Target, a DUF2750 domain-containing protein from Paenibacillaceae: MFEECMDALGDNTRIYSLDESVRVIARLVFSFPFTNWGSIDWNSVERKIAIHDVDEIRKLDEFENENELLIIWDEMNLPVVESTLEKILNHFDDVEAVGFNTWIVNMEMNKLIEISHDGRITFGKYDGN

Starting design, an 80-residue minibinder: LDEFFNGKEEDEILEKLRQILKDSGKFTDEEIDEMIKNAKDDGQFPQLIATILRNVKGIDPKEEVAKGVGPLNLVAKVLN

In silico complex, binder last:
Amino acid sequence: MFEECMDALGDNTRIYSLDESVRVIARLVFSFPFTNWGSIDWNSVERKIAIHDVDEIRKLDEFENENELLIIWDEMNLPVVESTLEKILNHFDDVEAVGFNTWIVNMEMNKLIEISHDGRITFGKYDGN
Amino acid sequence: LDEFFNGKEEDEILEKLRQILKDSGKFTDEEIDEMIKNAKDDGQFPQLIATILRNVKGIDPKEEVAKGVGPLNLVAKVLN
Repeated sequence: MFEECMDALGDNTRIYSLDESVRVIARLVFSFPFTNWGSIDWNSVERKIAIHDVDEIRKLDEFENENELLIIWDEMNLPVVESTLEKILNHFDDVEAVGFNTWIVNMEMNKLIEISHDGRITFGKYDGN
Repeated sequence: LDEFFNGKEEDEILEKLRQILKDSGKFTDEEIDEMIKNAKDDGQFPQLIATILRNVKGIDPKEEVAKGVGPLNLVAKVLN
């Protein structure tokens, strides 16, 4: 699953070290309203959109100035991965298949897509500070 | 990633972790300073998280990983 995803994402993929990955996860948890169970508290996020298919993400202008995005799987031993929006959307099934829950976040840590294991996809904007 | 955002947000996170360590009463100021420096400068951020889980939160990260608990869950328990 992970190796197939890396093959699909291709050339602009950067795999983070353990140290880099844990730092990114700490920034994610610091920047967004995560519960103690490791999921977003969506009741705390005013600017959110339920996504019913991946083409709705393509229509959002929210990422038009974002070059790199971070993919975070909530599974131990999986690194954080850096890719581009276009690669992620073209291979969305491969990205989703790697882990149980998946987060895609911009470098500024204020825009996030949560892909829940139950198939719900939510886009949110949040300025926690 | 790290160079663009490291100065401000990383320092805020490290200060929160420093305060958690201080409030625990289990470490000297010198031990805390060294742990924060090693996390910041020597790639030991995961070790700092694990130390807080074990010694402050009473959570064994090896046991939680064996149960399938993910890193977001563990980091949230530290920072929340």

The site comprised a target helix running from L18 to F30 and nearby loops, chiefly F34 to G38 and D74 to M76. The binder's second helix lay against target R23, A26, R27 and F30, its fourth met the region around target V22, and its sixth reached between the target helix and the two loops. All structures and outcomes described here were computational predictions, assessed at the interface, rather than measurements. Each step mutated the best binder so far, termed the incumbent, and mutations were carried forward only where stated.

In step 1, N73T gave a binder predicted to be better than the starting design, and it became the incumbent. Asparagine had hydrogen-bonded to the backbone of target W37. Threonine gave up that bond but stayed against W37 and formed hydrogen bonds with target D74. Its short, hydroxyl-bearing side chain probably suited a position between the two loops.

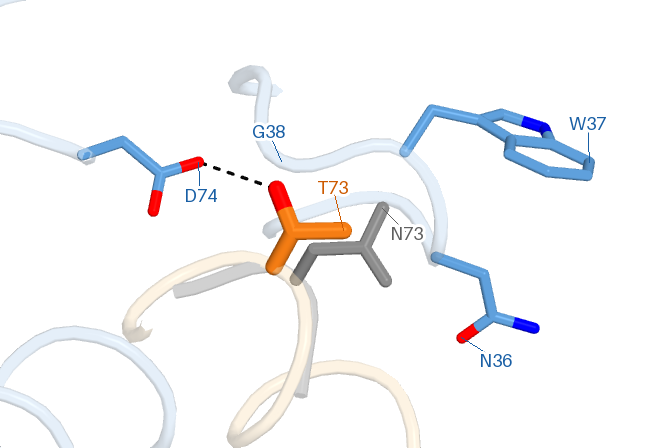
N73T is shown with the old side chain in gray, the new one in orange, and target N36, W37, G38 and D74 in blue. In every panel, a dashed line is a polar contact in that particular model; the text follows the consensus of the predictions, so the two can differ.

In step 2, I13W was computed to be strongly unfavorable for binding. Tryptophan met target A26, R27 and F30, as isoleucine had, but contacts shifted elsewhere: binder A76 left target V29, and binder L79 left target A26. The bulky indole may have disturbed the seating of the sixth helix.

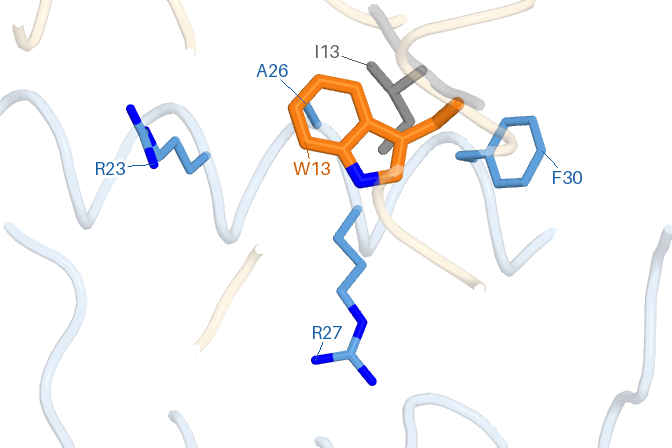
I13W is shown with target R23, A26, R27 and F30.

In step 3, variant E9W was classed as lowering predicted affinity. Tryptophan retained the contact with target R27 and also reached F30. That added surface apparently did not repay the removal of a negative charge beside the arginine.

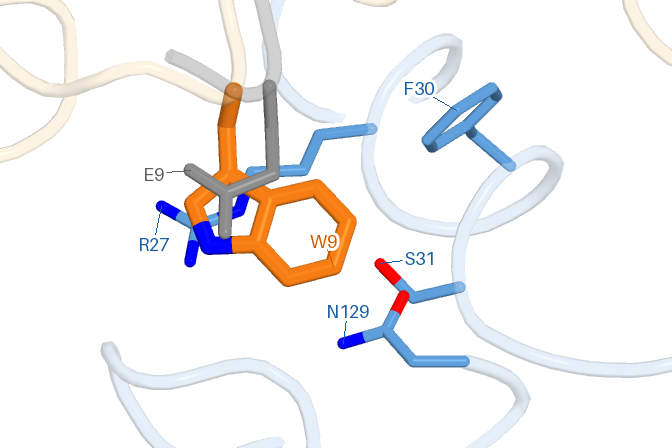
E9W is shown near target R27, F30 and S31.

After L72Y in step 4, the binder was predicted to hold the target far more loosely than the incumbent did. Leucine had occupied a largely hydrophobic pocket formed by target I25, V29, F34, G38 and W103, with a backbone hydrogen bond to target D74. Tyrosine could not be placed reliably, so its contacts were unknown. The pocket may have been unable to accept a larger ring with a polar tip.

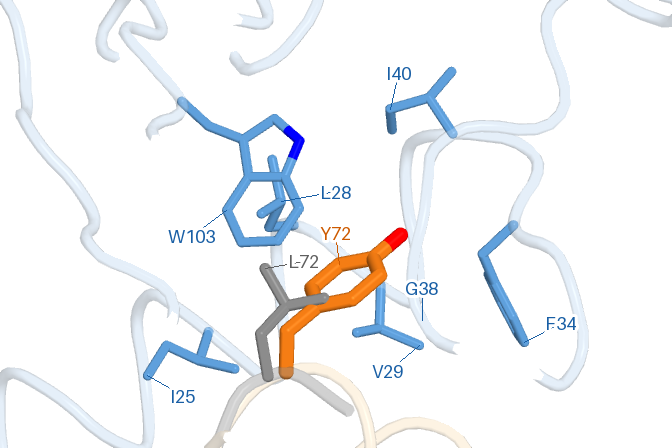
L72Y is shown among target I25, L28, V29, F34 and W103.

In step 5, the L1F variant was expected to keep roughly the incumbent's affinity. Leucine had rested against target R14 and Y16, whereas phenylalanine found no consistent partner. The contacts of this terminal residue therefore seemed to contribute little.

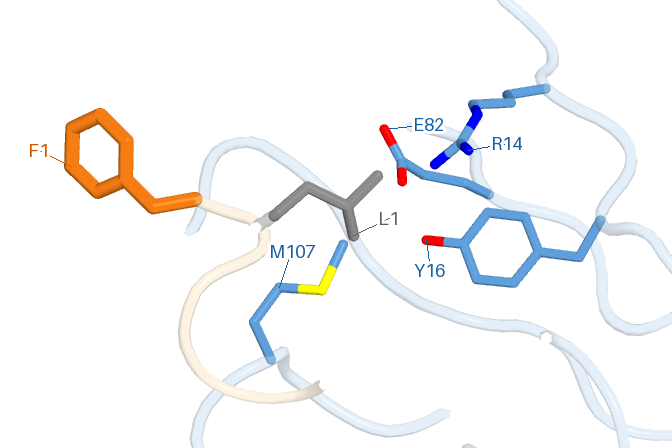
L1F is shown with target R14, Y16, E82 and M107.

In step 6, F5M with I13E gave what was predicted to be a much poorer binder. Binder F5 had lain along target E20, R23 and V24, and methionine made no lasting contact. Binder E13 formed a salt bridge with target R27 but lost target A26. Both mutations removed nonpolar packing, and their effects could not be separated.

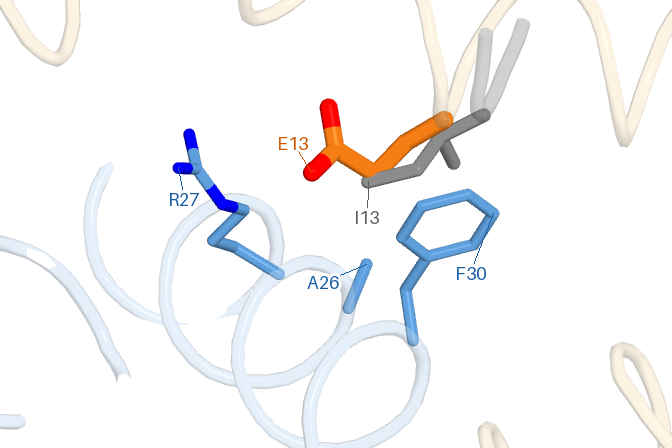
I13E is shown with target A26, R27 and F30.

In step 7, I13D with T73E was modelled as highly unfavorable for binding. Aspartate likewise paired with target R27 and lost A26. Binder E73 remained against target W37 but lacked threonine's hydrogen bonds to target D74, whose charge it may also have repelled. Either mutation could have caused the decline.

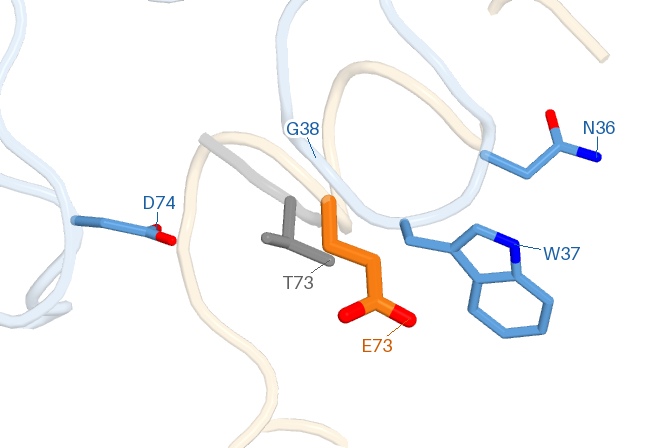
T73E is shown with target N36, W37, G38 and D74.

In step 8, variant L1I was classed as preserving predicted affinity. Isoleucine touched target R14 and Y16 just as leucine had, in keeping with an exchange between side chains of similar size and hydrophobicity.

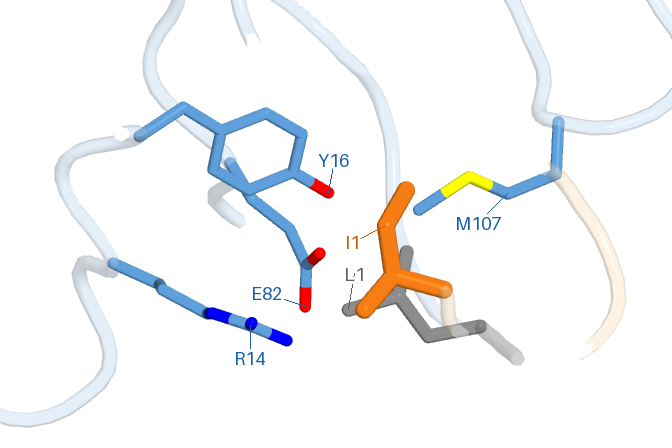
L1I is shown near target R14, Y16, E82 and M107.

After G70D in step 9, the modelled binder held the target more loosely than the incumbent did. Glycine, in the loop before the sixth helix, had only grazed target D74, E75 and M76. Aspartate lay against D74, and binder L72 lost its backbone hydrogen bond to that residue along with contacts to target V29 and G38. Adding a side chain probably displaced L72, perhaps aided by repulsion from the acidic target loop.

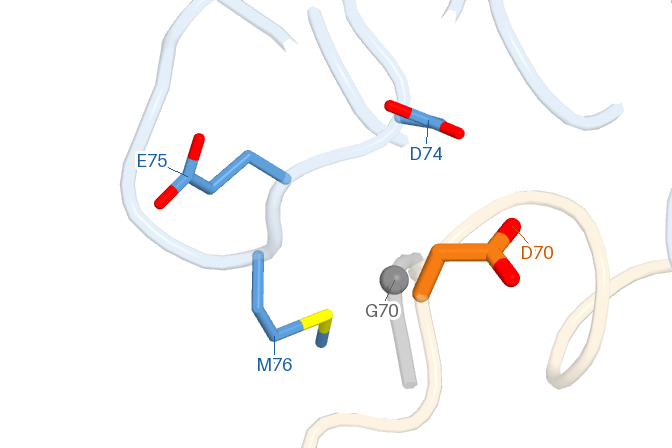
G70D is shown beside target D74, E75 and M76.

In step 10, the variant carrying E10D and T73H was expected to lose affinity. Binder D10 formed a salt bridge with target R23, which glutamate had scarcely reached. Histidine contacted target W37 and G38 and bonded to the W37 backbone, but the bonds to target D74 disappeared. This resembled the original asparagine and was a plausible cause, although neither mutation was tested alone.

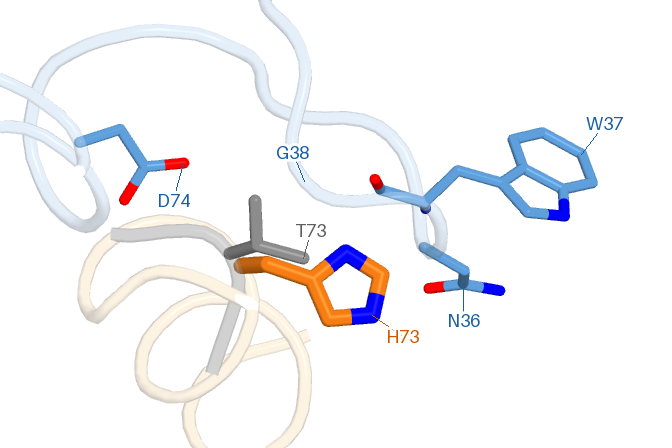
T73H is shown with target N36, W37, G38 and D74.

In step 11, I13M gave a binder predicted to be on par with the incumbent. Methionine preserved the packing against target A26, R27 and F30. A flexible, nonpolar chain apparently fitted where the broad, rigid tryptophan had not.

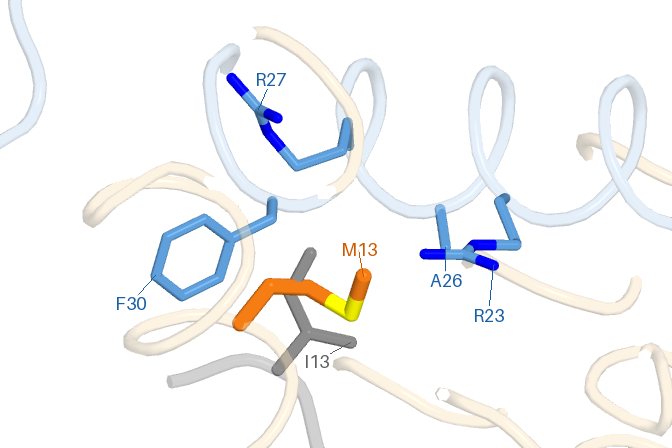
I13M is shown with target R23, A26, R27 and F30.

In step 12, V69T was computed to be neutral for binding. Both valine and threonine made only marginal contact with target M76, so a hydroxyl at this loop position probably had little to gain or disturb.

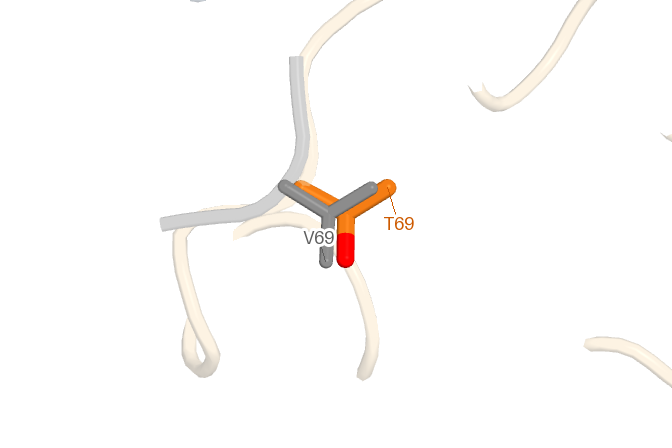
V69T is shown with no target residue close enough to be drawn.

In step 13, variant G70W was classed as sharply lowering predicted affinity. Despite its size, tryptophan only skimmed target D74, E75 and M76, as glycine had. Binder P71 lost target E75, and binder L72 again lost its backbone hydrogen bond to target D74. The same loss with acidic and aromatic replacements suggested that this turn depended on glycine's small size or backbone freedom.

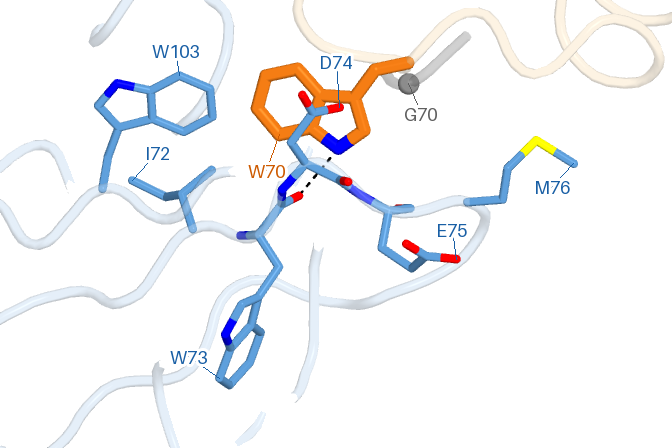
G70W is shown with target W73, D74, E75, M76 and W103.

After G7S and P71M in step 14, the binder was predicted to hold the target more tightly, and both mutations entered the incumbent. Serine hydrogen-bonded to target R27, where glycine had made no stable contact. Methionine kept proline's contacts with target I25 and M76, and exchanged packing against D74 and E75 for a contact with V22 and a backbone hydrogen bond to D74. Replacing proline frees a backbone amide, which may have allowed that bond, but the gain could not be assigned to either mutation.

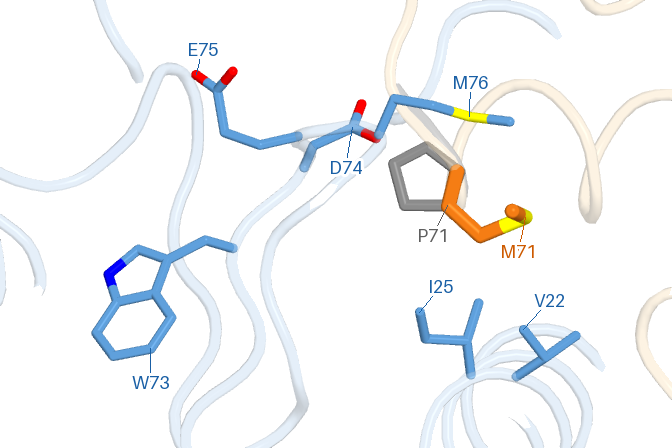
P71M is shown with target V22, I25, D74, E75 and M76.

In step 15, the variant carrying I13F and V65D was expected to lose affinity. Phenylalanine kept target A26 and F30 but lost R27, and binder F4 and S7 lost their hydrogen bonds to that arginine. Aspartate still touched target M76, placing a charge where valine had offered a nonpolar surface. Either change might have been responsible.

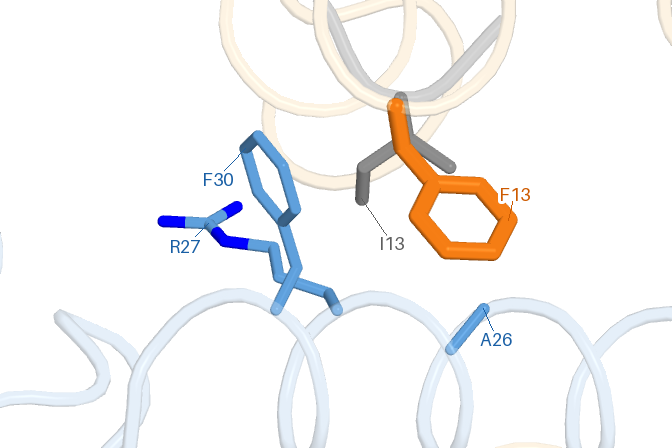
I13F is shown with target A26, R27 and F30.

In step 16, V65A gave a binder predicted to be better than the incumbent, which it replaced. Alanine retained valine's contact with target M76. Binder M71 gained a hydrogen bond between its own backbone and that of target E75, and binder L72 reached target L28. The smaller side chain may have let the sixth helix settle closer.

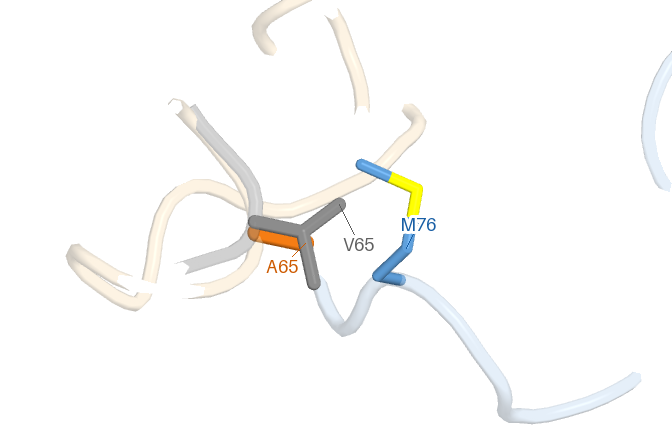
V65A is shown beside target M76.

In step 17, L79E was modelled as unfavorable for binding. Leucine had covered target A26 and V29, whereas glutamate lay against V29 and F30. The contacts that binder M71 and L72 had just gained were lost. A carboxylate was probably a poor match for this nonpolar face of the target helix.

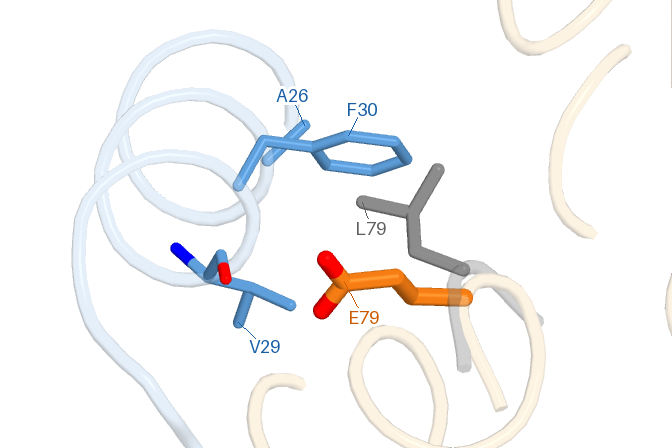
L79E is shown with target A26, V29 and F30.

In step 18, variant Q44E was classed as preserving predicted affinity. Neither glutamine nor glutamate did more than brush target D19, which may explain why the added negative charge carried no evident penalty.

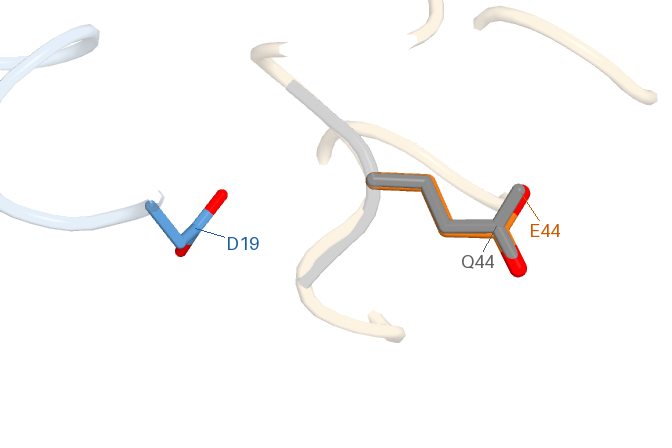
Q44E is shown near target D19.

After L1I and L79R in step 19, the binder was predicted to hold the target more loosely than the incumbent did. Isoleucine kept target Y16 and added M107. Arginine hydrogen-bonded to the backbones of target V29, F32 and F34 but gave up A26, and binder M71 lost its bond to target E75. Because L1I alone had been neutral in an earlier incumbent, L79R was the likelier cause.

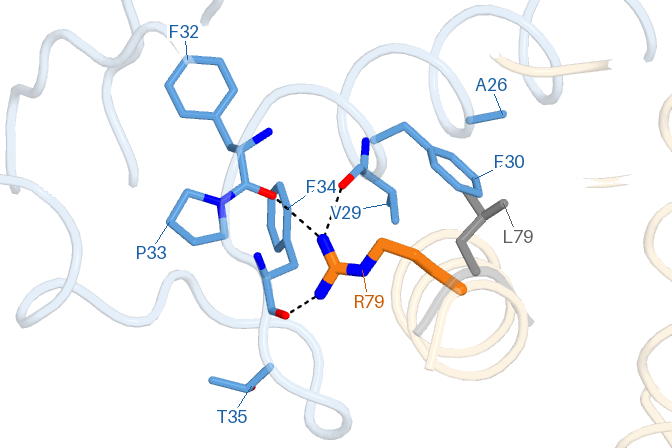
L79R is shown with target A26, V29, F30, F32 and F34.

The best design overall was that of step 16, which carried G7S, V65A, P71M and N73T and was predicted to bind far better than the starting design.

Final design: LDEFFNSKEEDEILEKLRQILKDSGKFTDEEIDEMIKNAKDDGQFPQLIATILRNVKGIDPKEEAAKGVGMLTLVAKVLN

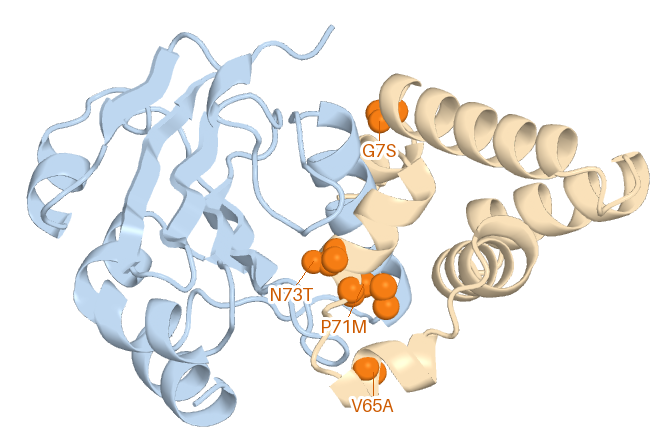
The final complex is shown with the target in pale blue, the binder in pale orange, and the side chains that differ from the start as orange spheres.

Taken together, the predictions favored an interface built on the binder's sixth helix, with L72 in the hydrophobic pocket and T73 hydrogen-bonded to target D74. Close approach to that target loop appeared to benefit from glycine at binder position 70 and a small nonpolar residue at 65. Methionine at 71 and serine at 7 were favored as a pair. Against the target helix, the predictions preferred medium-sized nonpolar side chains, namely isoleucine or methionine at binder position 13 and leucine at 79, with glutamate at 9 beside target R27. Binder positions 1, 44 and 69 tolerated the changes tried.

The predictions disfavored tryptophan at binder positions 9, 13 and 70, tyrosine at 72, and charge at 70 or 79. Acidic residues at 13, 65 and 73 were also suspect, although they appeared only in paired mutations. New salt bridges or hydrogen bonds did not rescue variants that gave up nonpolar packing on the target helix or hydrogen bonding to target D74 and E75.